User: My target is a DUF6916 domain-containing protein: MLNNMDSIQAEQNMHIFQLQAFSEHTDTGFDIFYGDQSVGALQLLSANPAPGSTDSRHFSLIFSGQPTPHLPQCTYHFVHAMLGRFDLFIVPIGPDRQTGQMLYEAIINQ

My starting minibinder has 72 residues: MFPYSEEEVEELIKKKLPDYEIEDLVEYEGVIFVKAKKKDGDVYVRGQVYYDGDKLVVLRQEDGKVKYIVLA

Predicted structure:
């Protein structure tokens, strides 16, 4: 019997790269891995349409994480209860002056 | 290690990106982070200012794309 969960997960990953899918899950947590190593969690703060685009597959995500140490820019494995598993390249963009949390941005341009 | 001051980075950003206003520029954990917004839109240059031993660069995020900008 083929592994149906892997096939379902791959289809979910293709479908989840839409602005609406992420915007429904702001203020929720994502578990983050580098390879097999947990590197903590990030909270999704916002999902925003790409400037000048009407394509819902073009958007940005802002996440927050612990103030220190910051995660270097890299592709990480994300795990979310509703959105499933996927890889994202994120860039640390500096601390949030209000909260002190480190902010990260991902750009989706599928 | 990083051979530029915050003031030098600020000057370079103003020269190379005259259409942008710097909203934040901060050194944190030995890294300079910048946030600059294009004056007539919702386009940002934000992230780590990086020196690779030869060039000073920052990422520009525009129209759903990420590009390098060489500052020096």
């Amino acid at each position: 019997m083929l592994n149906n969960m892997d096939s379902i997960q791959a289809e979910q990953n293709m479908h989840i790269f839409q602005l609406q899918a992420f915007s429904e899950h702001t203020d929720t947590g994502f578990d983050i891995f580098y390879g097999d190593q947990s590197v903590g969690a990030l909270q999704l703060l916002s999902a925003n349409p790409a400037p000048g685009s009407t394509d819902s597959r073009h958007f940005s995500l802002i996440f927050s994480g612990q103030p220190t140490p910051h995660l270097p820019q890299c592709t990480y494995h994300f795990v979310h209860a509703m959105l499933g598993r996927f890889d994202l390249f994120i860039v640390p963009i500096g601390p949030d002056r209000q909260t002190g949390q480190m902010l990260y941005e991902a750009i989706i341009n599928q | 290690m990083f051979p530029y001051s915050e003031e030098e980075v600020e000057e370079l950003i103003k020269k190379k990106l005259p259409d942008y206003e710097i909203e934040d520029l901060v050194e944190y954990e030995g890294v300079i982070f910048v946030k600059a917004k294009k004056k007539d839109g919702d386009v940002y240059v934000r992230g780590q200012v990086y020196y690779d031993g030869d060039k000073l660069v920052v990422l520009r995020q525009e129209d759903g794309k990420v590009k390098y900008i060489v500052l020096a």

Where is the site?

Expert: It spans target strands carrying F89, V91 to P95, M102, E105 and I107, and loops carrying P51, P67 to H70 and Q73. All structures and outcomes here are model predictions, untested by experiment.

User: What about swapping the binder's Q to Y at position 48, Q to H at 61 and K to E at 65?

Expert: Q61 rests on target I107, while Q48 grazes P92 and K65 grazes I107 and N109. The calculation disfavors this design. No reliable pose emerges, so contacts cannot explain why.

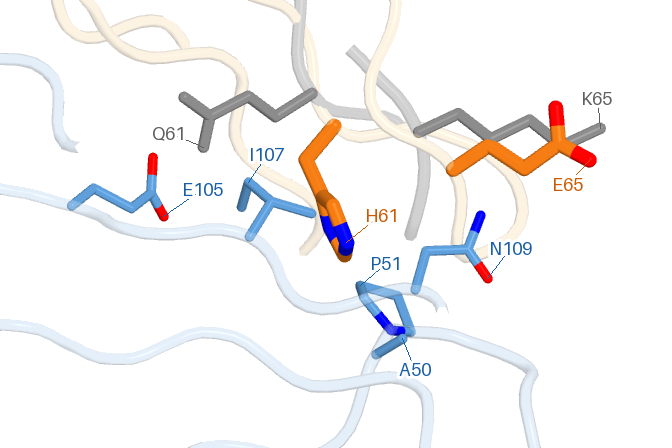
Swaps at 61 and 65 near target I107 and N109, with old side chains gray, new ones orange and target residues blue. These views use one predicted model apiece and draw its polar contacts as dashes; the discussion ignores those that don't recur across predictions.

User: And D to E at position 24, F to L at 33, D to V at 42 and L to Y at 59?

Expert: D24 forms a salt bridge with target R97, F33 covers H70, P92 to G94 and M102, D42 brushes P51, and L59 meets V91. Predicted binding is weaker, with no dependable pose. Losing the broad aromatic contact may contribute.

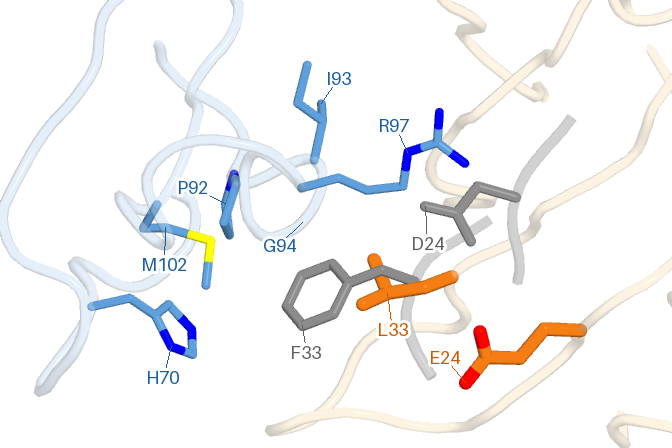
Swaps at 24 and 33 near target R97, I93 and M102.

User: E to A at position 29, R to L at 46 and K to E at 65?

Expert: E29 hydrogen-bonds to target T68 and H70, R46 lies against I93 and pairs with E105, and K65 skims I107 and N109. The predicted effect is negative. Placement is uncertain, perhaps because polar partners are lost.

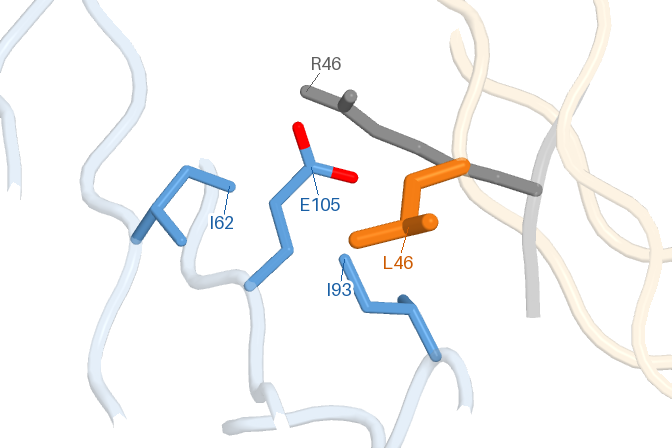
R to L at 46, overlaid on the earlier pose near target I93 and E105.

User: D to N at position 24, V to I at 43 and R to E at 46?

Expert: D24 and R46 form salt bridges with target R97 and E105; V43 has no steady partner. This design is disfavored and lacks a reliable pose. Repulsion between binder E46 and target E105 is one possible cause.

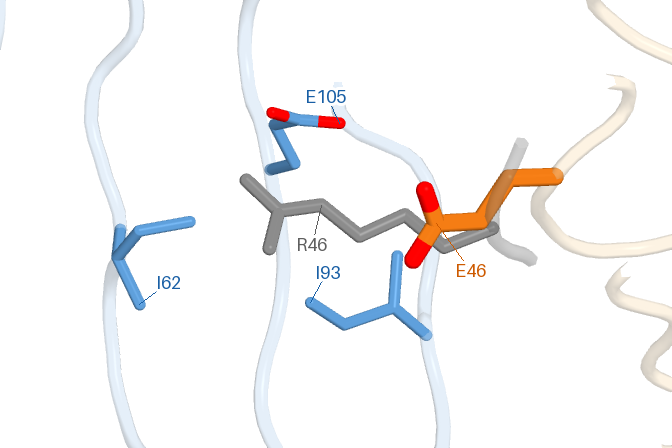
R to E at 46 near target I93 and E105.

User: E to D at position 29, Q to H at 48 and Y to E at 51?

Expert: Loop residue E29 engages target T68 to H70. On binder strand 3, Q48 grazes target P92 and Y51 has no lasting contact. Predicted binding is stronger, so this design replaces the start as the current lead.

The shorter D29 keeps hydrogen bonds to target H70's side chain and backbone, losing the one to T68. H48 sits against target Q73 and P92 and hydrogen-bonds to P92's backbone. Elsewhere, Y28 gains target T68 and F33 loses H70. Histidine's combination of a flat ring and a hydrogen-bond donor may help, though no swap is isolated.

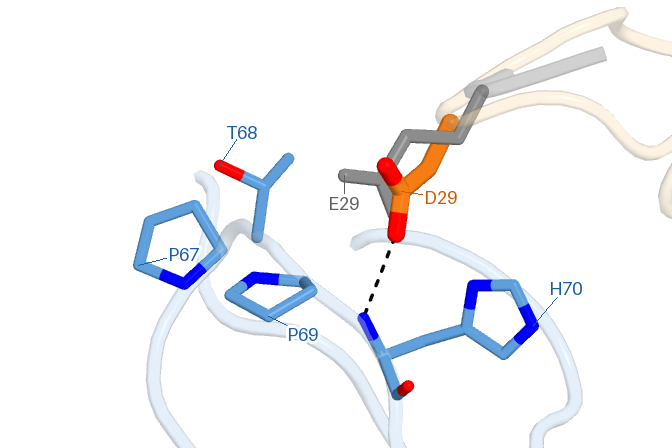
E to D at 29 beside target P67 to H70.

User: D to K at position 24, Y to F at 50, L to I at 59 and Y to F at 68?

Expert: D24 pairs with target R97, Y50 hydrogen-bonds to Q73, L59 meets V91, and binder Y68 brushes Q73 and F89. Against the current lead, the predicted effect is strongly negative. The pose is unresolved; a positive charge near R97 and the loss of Y50's hydroxyl are both suspects.

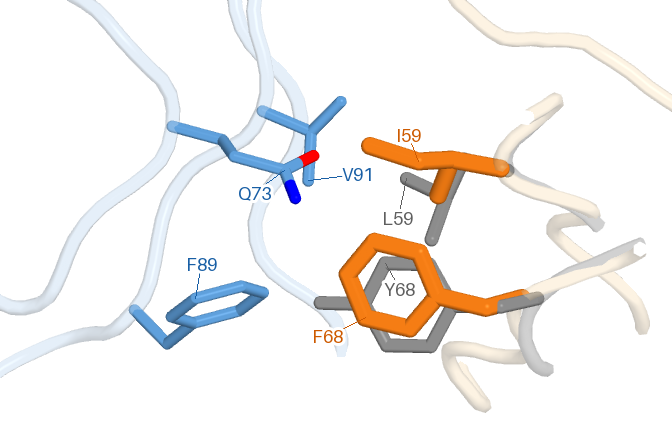
Swaps at 59 and 68, overlaid on the earlier pose near target Q73, F89 and V91.

User: Q to K at position 61 alone?

Expert: Q61, on binder strand 4, rests on target I107. Predicted binding is essentially unchanged, and the current lead stays. K61 keeps that contact, probably because both side chains offer a hydrocarbon stem, and binder L59 picks up target Q73.

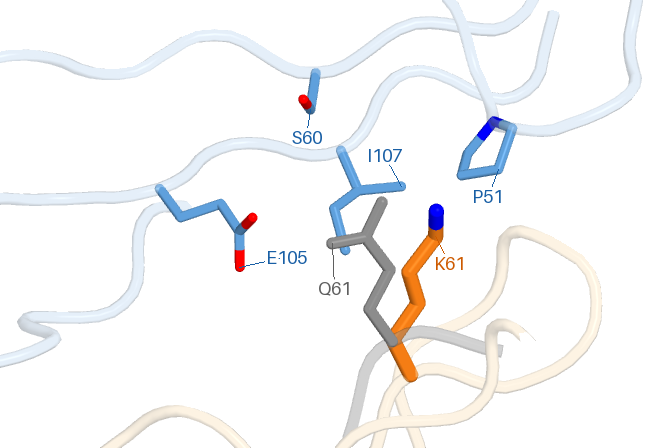
Q to K at 61 near target E105 and I107.

User: Y to V at position 50, K to M at 65 and V to D at 66?

Expert: Y50 lies against target Q73 and hydrogen-bonds to it, K65 skims I107 and N109, and V66 contacts I107. The calculation strongly disfavors this design, giving no trustworthy pose. Removing the tyrosine or putting a charge beside nonpolar I107 could be costly.

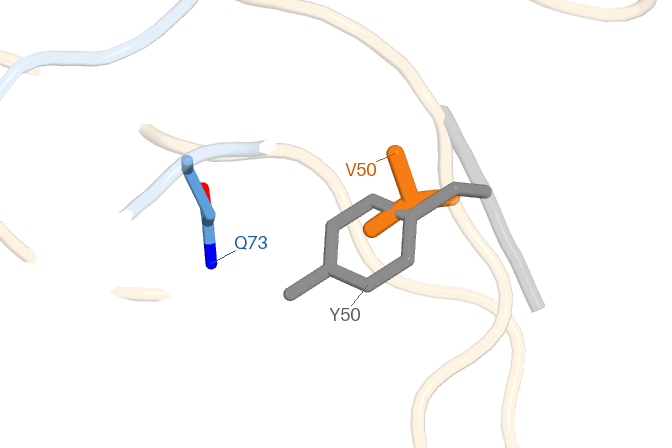
Y to V at 50, overlaid on the earlier pose near target Q73.

User: F to M at position 33, R to Q at 46 and K to L at 65?

Expert: F33 covers target P92 to G94 and M102, R46 engages I93 and E105, and K65 grazes I107 and N109. Predicted binding is much weaker. No clear pose forms, possibly because the packing around I93 changes from two directions.

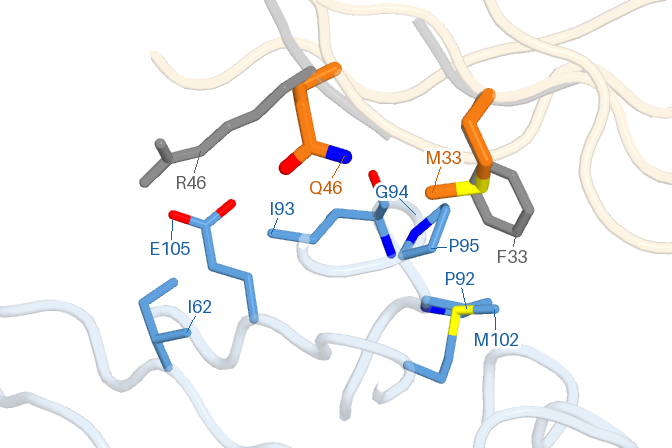
Swaps at 33 and 46, overlaid on the earlier pose near target I93, M102 and E105.

User: D to V at position 29?

Expert: D29 touches target T68 and hydrogen-bonds to H70. The predicted effect is large and negative, leaving placement uncertain. Valine's side chain cannot accept hydrogen bonds as aspartate and glutamate do, which likely explains the loss.

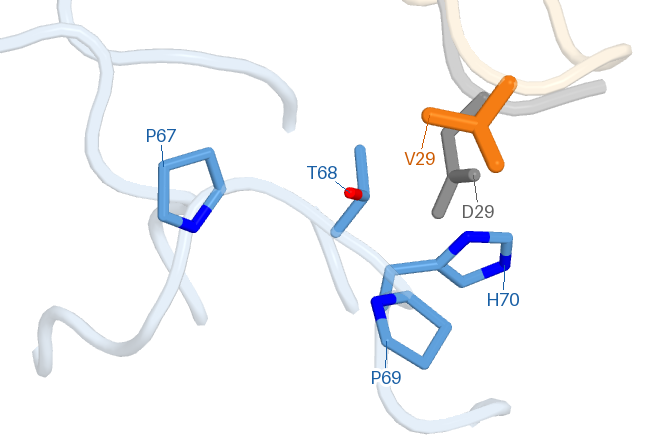
D to V at 29, overlaid on the earlier pose near target T68 and H70.

User: F to L at position 33 by itself?

Expert: From binder strand 2, F33 spans target P92 to G94 and M102. The swap is strongly disfavored, with no dependable pose. Leucine is also hydrophobic, so the ring's size or flatness probably matters.

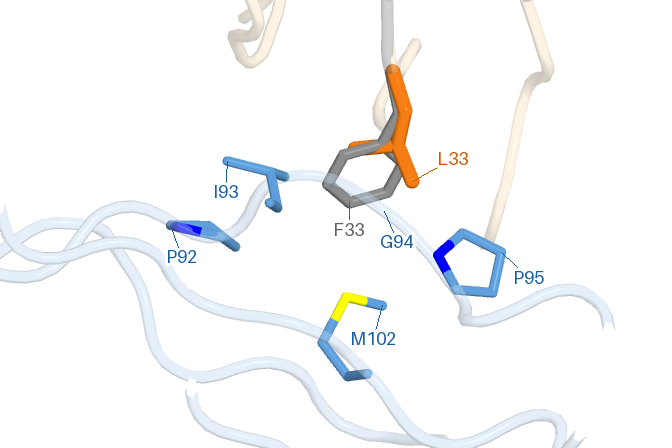
F to L at 33, overlaid on the earlier pose near target P92 to P95.

User: And just F to M at position 33?

Expert: The ring starts on that same patch. Predicted binding is again far weaker, and the pose unresolved. Flexible methionine seemingly cannot replace a rigid face lying over target G94, where the backbone is exposed.

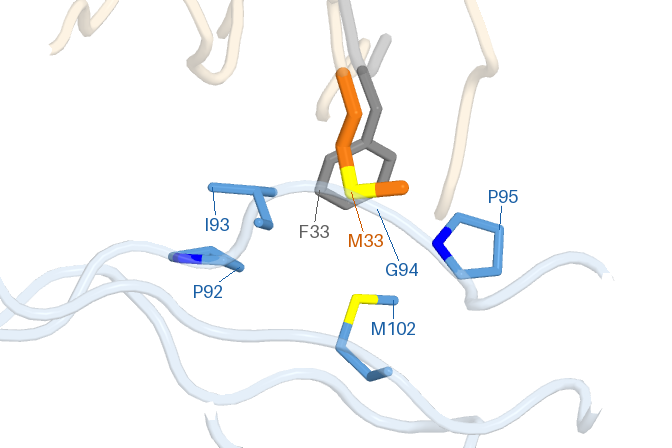
F to M at 33, overlaid on the earlier pose near target G94 and M102.

User: F to N at position 33, L to K at 59 and Q to T at 61?

Expert: F33 covers the patch around target G94, L59 meets V91, and Q61 meets I107. The calculation heavily disfavors this design and cannot place it reliably. Polar groups probably suit these nonpolar contacts poorly.

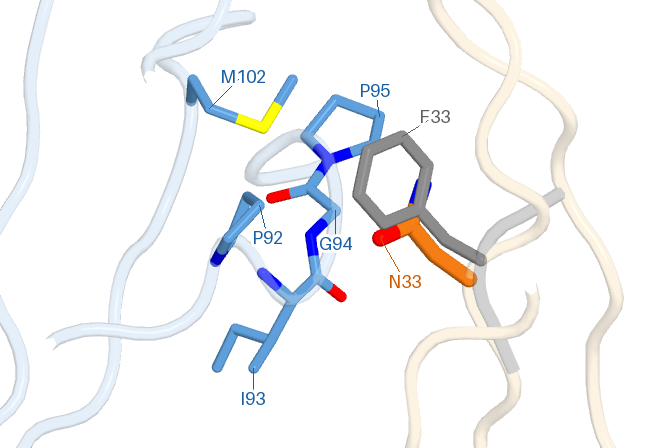
F to N at 33, overlaid on the earlier pose near target I93 and M102.

User: V to L at position 26, V to A at 31, V to Y at 43 and V to L at 58?

Expert: V26 grazes target P95 and R97, V31 rests on H70, and V43 and V58 lack steady partners. The predicted effect is positive, making this the current lead.

L26 now presses against target P95 and Y43 reaches P51, while A31 only brushes H70 and L58 has no steady contact. Binder L59 gains target Q73, and Q61 gains V91 plus a hydrogen bond to E105's backbone. Larger side chains reaching the nonpolar proline rings plausibly help, but credit belongs to the set.

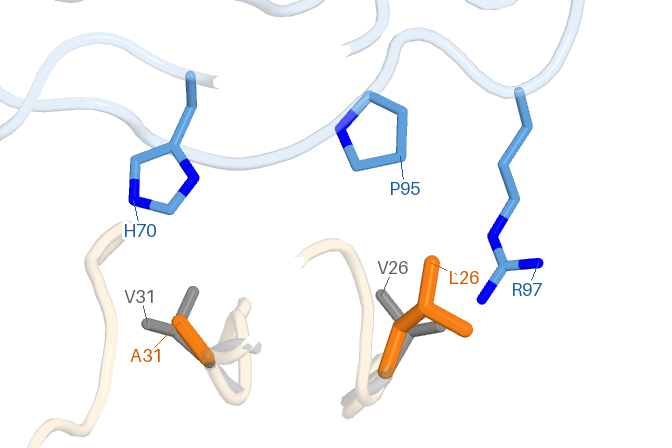
Swaps at 26 and 31 near target H70, P95 and R97.

User: F to V at position 33, Y to Q at 50, Q to F at 61 and V to I at 66?

Expert: F33 covers target H70 and the G94 patch, Y50 grazes Q73, Q61 engages V91, I107 and E105's backbone, and V66 meets F89. Predicted binding is much weaker, without a reliable pose. Losing F33 may suffice, judging by its single swaps.

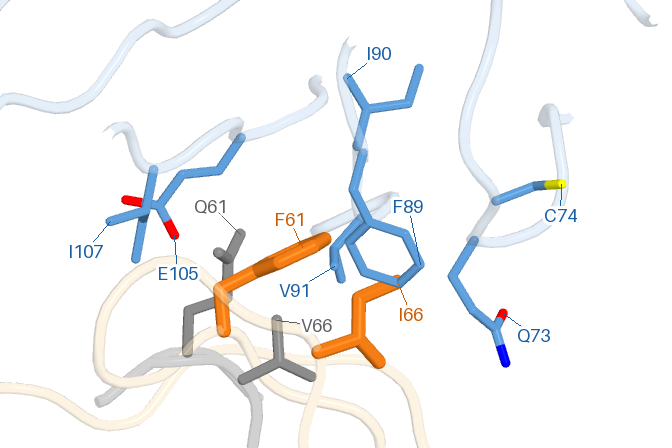
Swaps at 61 and 66, overlaid on the earlier pose near target F89, V91 and I107.

User: L to V at position 59?

Expert: L59, on binder strand 4, touches target Q73 and V91. The calculation strongly favors this swap, which joins the current lead. V59 keeps only Q73, so contacts do not explain the gain. Valine suits strands and is smaller, perhaps letting the surfaces settle closer.

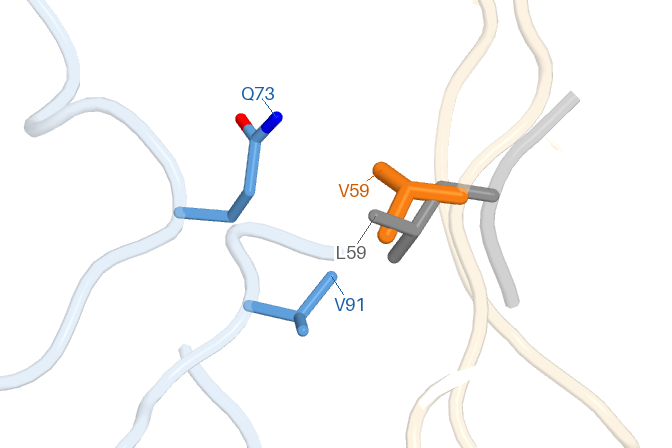
L to V at 59 near target Q73 and V91.

User: Which design comes out best overall?

Expert: That last one, strongly favored over the start by the calculation: MFPYSEEEVEELIKKKLPDYEIEDLLEYDGAIFVKAKKKDGDYYVRGHVYEDGDKLVLVRQEDGKVKYIVLA

It carries forward L26, D29, A31, Y43, H48, E51, L58 and V59.

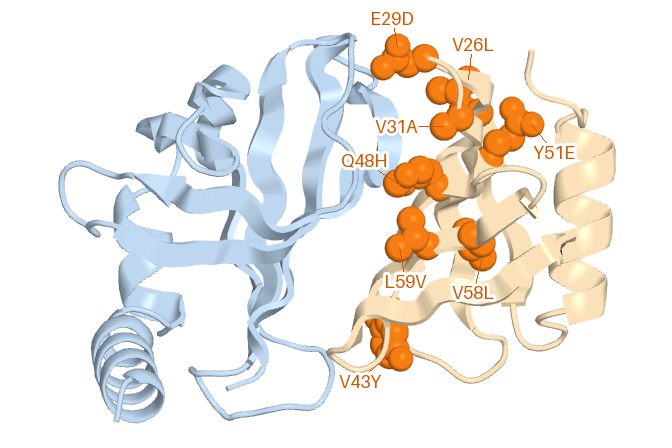
The final complex, target pale blue and binder pale orange, with changed side chains as orange spheres.

User: What does this target want from a binder?

Expert: Single swaps give the clearest evidence. The predictions favor phenylalanine at 33 over target P92 to G94 and M102, a hydrogen-bond acceptor such as aspartate at 29 facing target H70, and compact valine at 59.

With less certainty about each part, they favor binder L26 and Y28 against target P95, Y43 against P51, H48 and Y50 hydrogen-bonding to Q73, R46 along I93, Q61 beside V91 and I107, and nonpolar V66 on F89.

They disfavor nonaromatic replacements at 33 and valine at 29. Charge reversals at 24 or 46 and new charges at 59 or 66 also look risky, though these appear only alongside other swaps.